# Fitting a helical minibinder to a Nudix hydrolase domain

How does a small protein grip a surface that water already solvates well? This site on a Nudix hydrolase domain-containing protein mixes charged side chains, exposed backbone and scattered nonpolar groups. Any polar group that a binder buries gives up water and needs a suitable partner in return.

Target sequence: MAIALSCGLVLLNEDAEILLAHATETRHWDIPKGAPEPGESDREAALRETREETGLVLAPHTLIELGRFALRRGKDVHLFATRLRRADISLNALICTSMFASYHSGRLIPEMDAYRWASADDVPHYASQSLARLFAVALPLAEIHARLLAAGR

Starting binder, 76 residues: MKLREYFDREFERYMRKLEGRAKNPELFDRFYKVAKAELNSEYFKDLEGNPEEGIDYFYEFLRFLSKEFLRLQRNN

The two are predicted to dock like this:
């Protein structure tokens, strides 16, 4: 029995805030993430999902690896991180081109429909309980930010 | 309503919506069978212990299904 895997990106700004995207027709905000496609490495999947869900195109060598974590029973995430200045991203210009069938209408709609920066204190108010727990315990945002700075990002 | 009955009902409702977007009925039928088998997997049976996380996972699963079917359909 295989554990489901998503590959995702923790994108922090200079204030160690994380980029979150609102998952359309849900109450939660999430990091860009998704399952790898056949032949895709986990790093490649994280980059592709980020491009599809935010429009951001990031160079693979700018990512550091954070590791693989259990998000909840039956679901793992393999996480990578990078850092960009807030001024280099216009949230209003981010666009999700990944589509899904609306839970309500069945029409194709974007997977993500809004974007925000969130501080560590904000994350529990926006993210799912499992994602918030991950960033509260296993991967505090300040520690990720320090690791990015140490790696020259 | 039990969580399992909710999953079964909402899965079938969603798959009917997705079927309406199918260009190839045979591809959809094969996809449906795989998706239904996954819904009946041990992981879904284990979700009763935490209904909130189970519901979150269920909707992630539905979203994954629509994305995967649309990808398969584009590539065939």
């Amino acid at each position: 029995m295989a554990i489901a895997l998503s590959c995702g990106l923790v994108l922090l700004n200079e204030d160690a805030e994380i980029l979150l995207a609102h998952a359309t027709e849900t109450r939660h905000w999430d990091i860009p993430k998704g399952a790898p496609e056949p032949g895709e490495s986990d790093r490649e999947a994280a980059l592709r999902e980020t491009r599809e869900e935010t429009g951001l195109v990031l160079a693979p060598h700018t990512l550091i690896e954070l590791g693989r974590f259990a998000l909840r029973r039956g679901k793992d995430v393999h996480l990578f991180a990078t850092r960009l200045r807030r001024a280099d991203i216009s949230l209003n210009a981010l666009i999700c081109t990944s589509m899904f069938a609306s839970y309500h209408s069945g029409r194709l709609i974007p997977e993500m429909d809004a974007y925000r920066w969130a501080s560590a204190d904000d994350v529990p108010h926006y993210a799912s309980q499992s994602l918030a727990r991950l960033f509260a315990v296993a991967l505090p945002l300040a520690e990720i930010h320090a690791r990015l700075l140490a790696a020259g990002r | 309503m039990k969580l399992r009955e909710y999953f079964d009902r909402e899965f079938e409702r969603y798959m009917r919506k997705l079927e309406g977007r199918a260009k190839n009925p045979e591809l959809f039928d094969r996809f449906y069978k795989v998706a239904k088998a996954e819904l009946n997997s041990e992981y879904f049976k284990d979700l009763e212990g935490n209904p909130e996380e189970g519901i979150d996972y269920f909707y992630e699963f539905l979203r994954f299904l629509s994305k995967e079917f649309l990808r398969l359909q584009r590539n065939n």

All structures and binding outcomes here are computational estimates, and none has been measured. Each mutant is compared with its parent, the best design up to that point.

## E60N

Is E60N a gain-of-affinity mutation?

Prediction: No, computed affinity falls sharply.

Glu60, in binder helix 3, forms salt bridges with target Arg72 and Lys75, although it also lies near target Asp30. The shorter, neutral asparagine only grazes Arg72. Losing the bridges probably outweighs any relief from repulsion, and the starting design remains the parent.

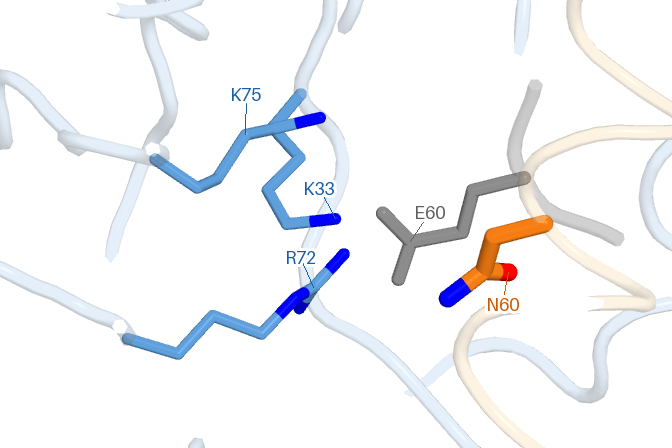
E60N beside target Lys33, Arg72 and Lys75, with the old side chain gray, the new one orange and target residues blue. Throughout, dashed lines are the polar contacts of just the one model drawn; the text counts only contacts that most of the models share.

## R21S

Does the R21S mutant enhance binding to the target?

Prediction: No, modelled binding is essentially unaltered.

Arg21, in binder helix 1, rests against target Leu108, whereas serine finds no lasting partner. That contact may be dispensable, or offset as binder Asp56 and Phe64 reach target His28 and Ile3, respectively. The mutation is not kept.

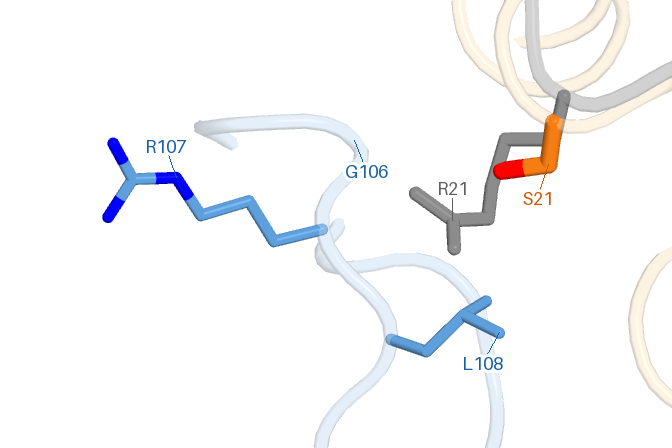
R21S with target Gly106, Arg107 and Leu108.

## Y57K

Were the binder to carry Y57K, how would it fare?

Prediction: Likely far worse than the parent.

The helix 3 tyrosine lies against target Arg72. With lysine, the binder cannot be placed reliably, so its contacts are unknown. Plausibly, an aromatic ring suits the arginine while another positive charge repels it. Tyr57 stays.

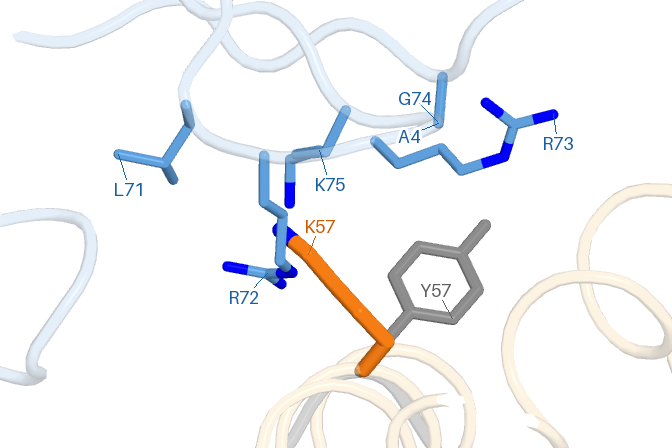
Y57K overlaid on the parent's pose, with target Ala4 and Leu71 through Lys75.

## L62V

Does L62V raise affinity?

Prediction: No, it greatly reduces expected affinity.

Leucine and valine at this helix 3 position both merely brush target Tyr103, so local contacts do not explain the drop. Elsewhere, binder Asp46 loses its packing against target Arg73. Valine, branched close to the backbone, may destabilize or shift the helix. Leu62 stays.

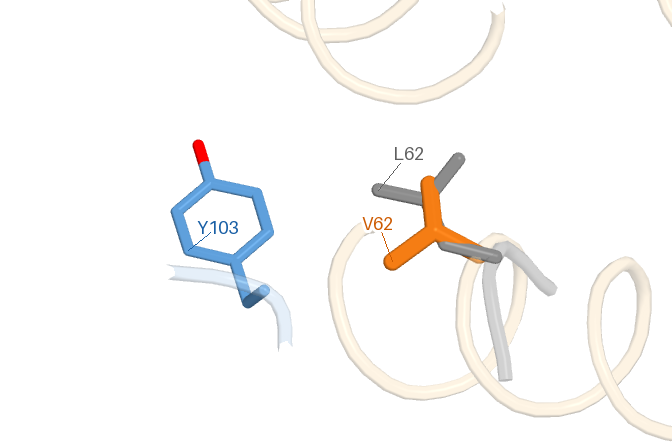
L62V beside target Tyr103.

## R63Y

Does the R63Y mutant bind more tightly?

Prediction: No, modelled binding is much weaker.

From binder helix 3, Arg63 hydrogen-bonds to target Tyr103 and the backbones of target Thr24 and Glu111. It also forms a salt bridge with Glu111 and leans on target Phe100. Tyrosine still touches Phe100 and hydrogen-bonds to Glu111, but one hydroxyl apparently cannot replace a charged group that donates bonds in several directions. The parent stands.

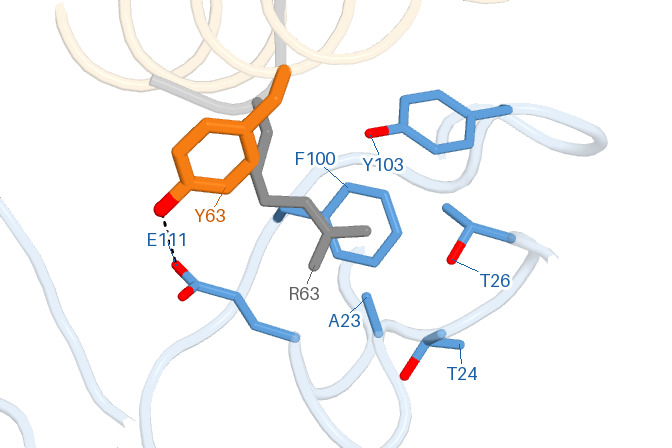
R63Y among target Thr24, Phe100, Tyr103 and Glu111.

## R63W

How would a binder carrying R63W compare?

Prediction: Likely much worse than the parent.

Tryptophan also meets target Phe100 and hydrogen-bonds to target Glu111, yet the salt bridge and backbone bonds disappear again. A larger ring seems no substitute for that polar network, so Arg63 stays.

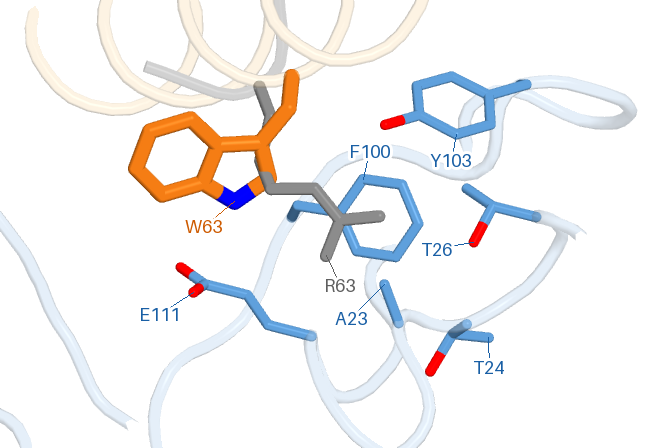
R63W among target Thr24, Phe100, Tyr103 and Glu111.

## E42Y

Is E42Y a gain-of-affinity mutation?

Prediction: Yes, computed affinity improves.

Neither residue at this helix 2 position holds a stable contact with the target. Elsewhere, binder Asp56 gains a hydrogen bond to target His28, and binder Ser66 settles against target Phe100. The benefit may be indirect, and the contacts leave its cause open. This mutant becomes the parent.

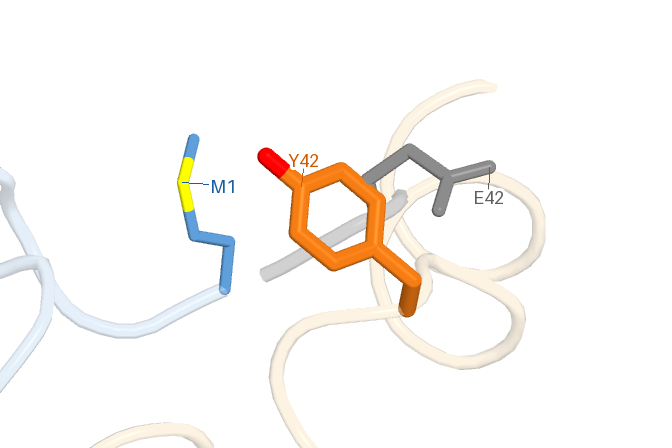
E42Y with target Met1.

## R63N

Does R63N enhance binding?

Prediction: No, it severely reduces predicted binding.

Asparagine still touches target Glu111, but the arginine's hydrogen bonds, salt bridge and packing against target Ala23, Phe100 and Tyr103 are gone. Taken with the aromatic mutants, this suggests that the position needs reach, charge and hydrogen-bond donors together. Arg63 is retained.

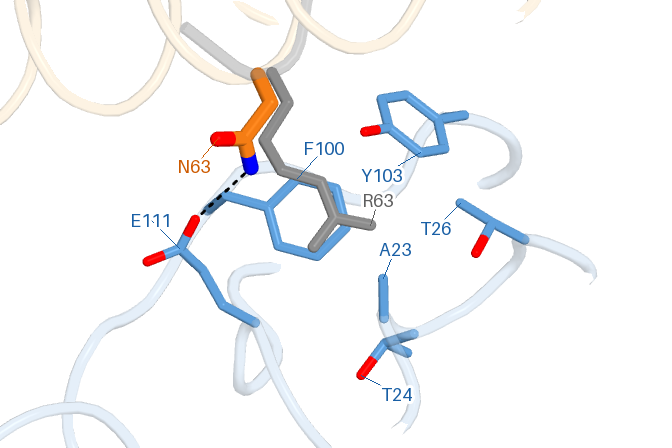
R63N with target Ala23, Thr24, Phe100, Tyr103 and Glu111.

## E53L

Were the binder to carry E53L, how would it fare?

Prediction: Likely far worse than the parent.

In this parent, Glu53 of helix 3 forms a salt bridge with target Arg133. Leucine cannot pair with a charge, which may explain the loss, though the mutant's placement is too uncertain to show its contacts. Glu53 stays.

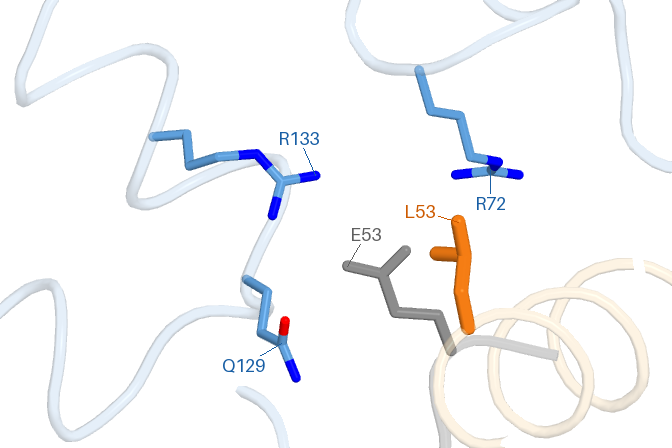
E53L overlaid on the parent's pose, with target Arg72, Gln129 and Arg133.

## S66N

Does S66N bring a gain in affinity?

Prediction: No, expected affinity drops steeply.

Ser66, in binder helix 3, sits against target Phe100 and hydrogen-bonds to the backbone of target Ala101. Asparagine may be too bulky for so close an approach, but there is no trustworthy model of the mutant complex to check. Serine is retained.

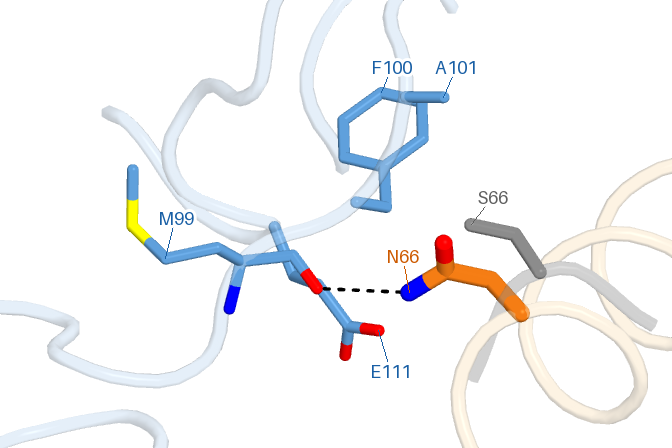
S66N with target Met99, Phe100, Ala101 and Glu111.

## L70Q

Does the L70Q mutant enhance binding?

Prediction: Yes, modelled binding strengthens.

Leu70, late in binder helix 3, makes nonpolar contact with target Leu108. Glutamine instead hydrogen-bonds to the backbone of target Met99, and its amide probably suits this exposed strand better. Binder Lys17 and Tyr42 also gain backbone bonds to target His104 and Gly74, respectively. The new parent carries E42Y and L70Q.

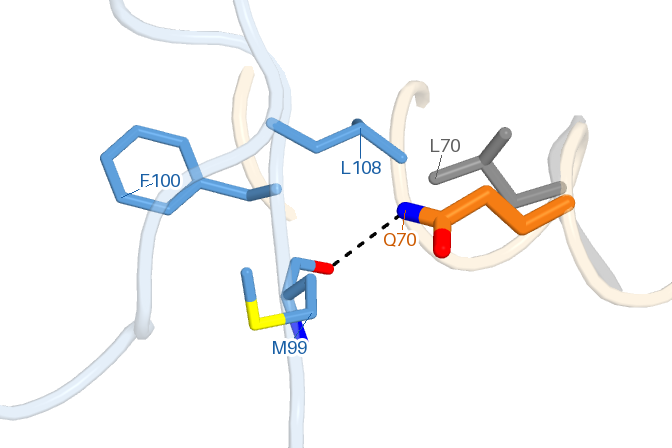
L70Q with target Met99, Phe100 and Leu108.

## Y43E

How would the binder fare with Y43E?

Prediction: Likely on par with the parent.

Tyr43, in binder helix 2, only skims target Gly74 and Lys75, and glutamate makes no persistent contact. The ring seems to contribute little. Binder Tyr42 loses its bond to target Gly74, and binder Glu60 its bridge to target Lys33, without evident cost. The parent is unchanged.

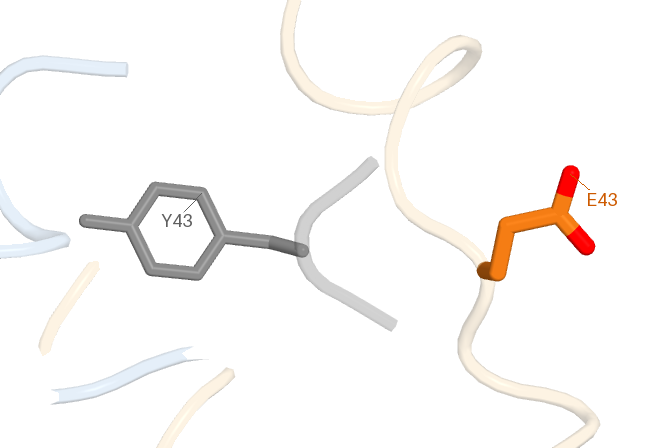
Y43E with the parent overlaid on the mutant's pose and no target residue near enough to draw.

## D56Y

Is D56Y a gain-of-affinity mutation?

Prediction: No, computed affinity is about the same.

Asp56, in binder helix 3, touches target His28, and tyrosine extends that contact to target Thr26 and Ser128. Meanwhile, binder Glu53 trades its bridge with target Arg133 for a backbone bond to target Gln129. Gains and losses may cancel, and the mutation is not kept.

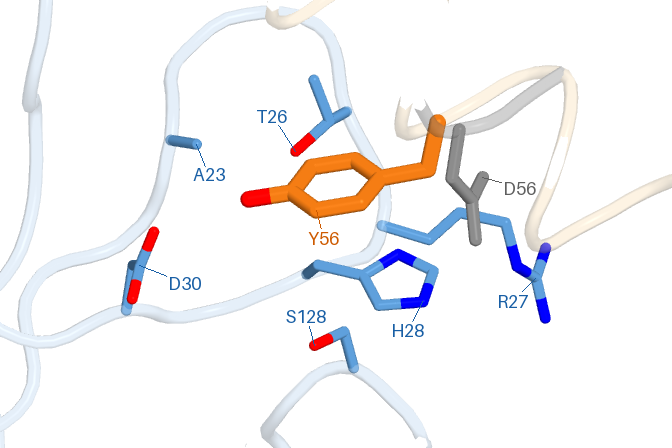
D56Y with target Thr26, Arg27, His28 and Ser128.

## R13L

Does R13L strengthen binding?

Prediction: No, predicted binding hardly moves.

Arg13, in binder helix 1, makes only glancing contact with target Tyr103 and His104, and leucine has no consistent partner. The position appears peripheral. Binder Glu60 also loses its bridge to target Arg72, suggesting that this pairing alone is not decisive. Arg13 stays.

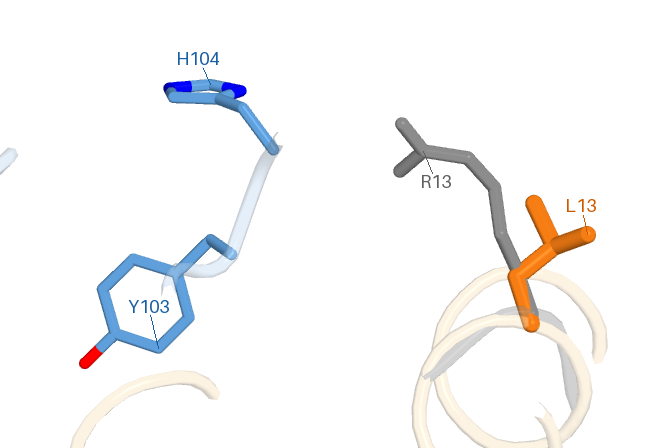
R13L with target Tyr103 and His104.

## F64Y

Were the binder to carry F64Y, how would it compare?

Prediction: Likely level with the parent.

Phe64, in binder helix 3, lies against target Met1 and Ile3. Tyrosine keeps the Ile3 contact, while binder Glu38 gains a backbone bond to target Ala2. Either ring seems acceptable, and the parent stands.

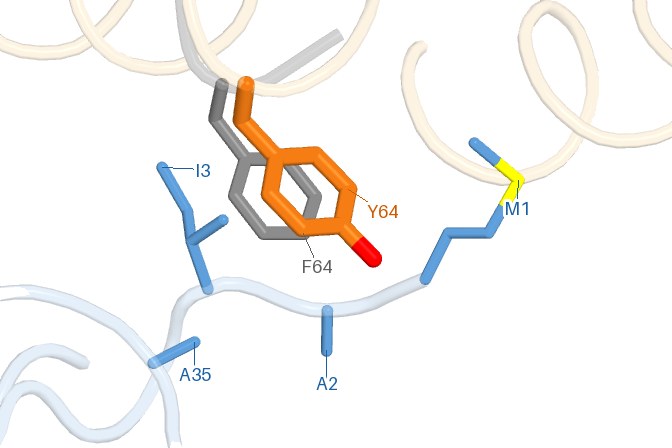
F64Y with target Met1, Ala2, Ile3 and Ala35.

## Y42Q

Does Y42Q raise affinity?

Prediction: No, expected affinity is roughly unchanged.

In this parent, Tyr42 hydrogen-bonds to the backbone of target Gly74. Glutamine loses that bond, while neighbouring binder Tyr43 gains one to the backbone of target Arg73. The Gly74 bond may be worth little. Tyr42 stays.

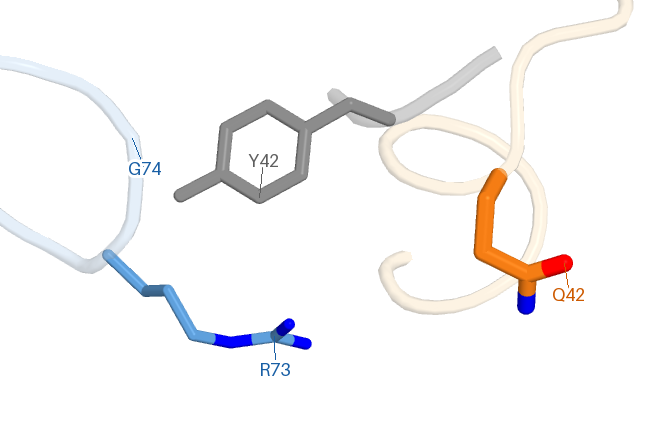
Y42Q with target Arg73 and Gly74.

## Y42D

Does the Y42D mutant enhance binding?

Prediction: No, modelled binding is essentially unaltered.

Aspartate also gives up the bond to target Gly74, with nothing gained elsewhere. Since an acidic residue is tolerated here, neither charge removal nor that bond readily explains the earlier benefit of E42Y, although that comparison lacks L70Q. The parent is retained.

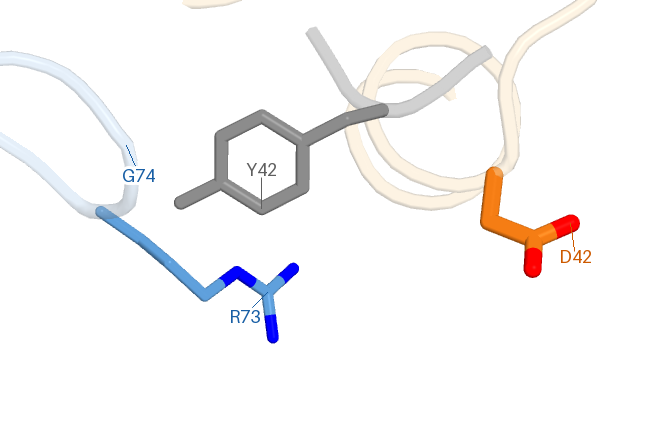
Y42D with target Arg73 and Gly74.

## The design carrying E42Y and L70Q

The best design overall combines E42Y and L70Q. It is predicted to bind better than the starting binder, and its interface is modelled with confidence.

Final sequence: MKLREYFDREFERYMRKLEGRAKNPELFDRFYKVAKAELNSYYFKDLEGNPEEGIDYFYEFLRFLSKEFQRLQRNN

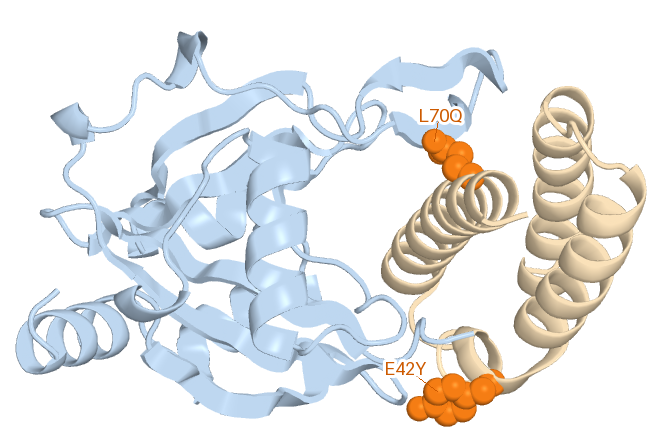
The whole final complex, with the target pale blue, the binder pale orange and the E42Y and L70Q side chains as orange spheres.

## What does this target want from a binder?

The predictions favor an interface carried by binder helix 3, with well-matched polar groups. They favor arginine at 63, linking target Thr24, Tyr103 and Glu111, and glutamates at 53 and 60, facing the target's basic residues. Along the target strand from Met99 to Ala101, they prefer a small serine at binder position 66 and glutamine over leucine at 70, both bonding to backbone.

They also favor keeping binder Tyr57 against target Arg72, and leucine over valine at binder position 62. Binder Tyr14, Tyr59 and Lys67 contact the target in both the starting and final models, but their importance is untested. Binder positions 13, 21, 43, 56 and 64 tolerate the replacements tried, as does 42 once Gln70 is present.

The changes that the predictions disfavor in the binder are neutralizing Glu53 or Glu60, trading Arg63 for a ring or a short amide, placing lysine at 57 or valine at 62, and enlarging Ser66 to asparagine.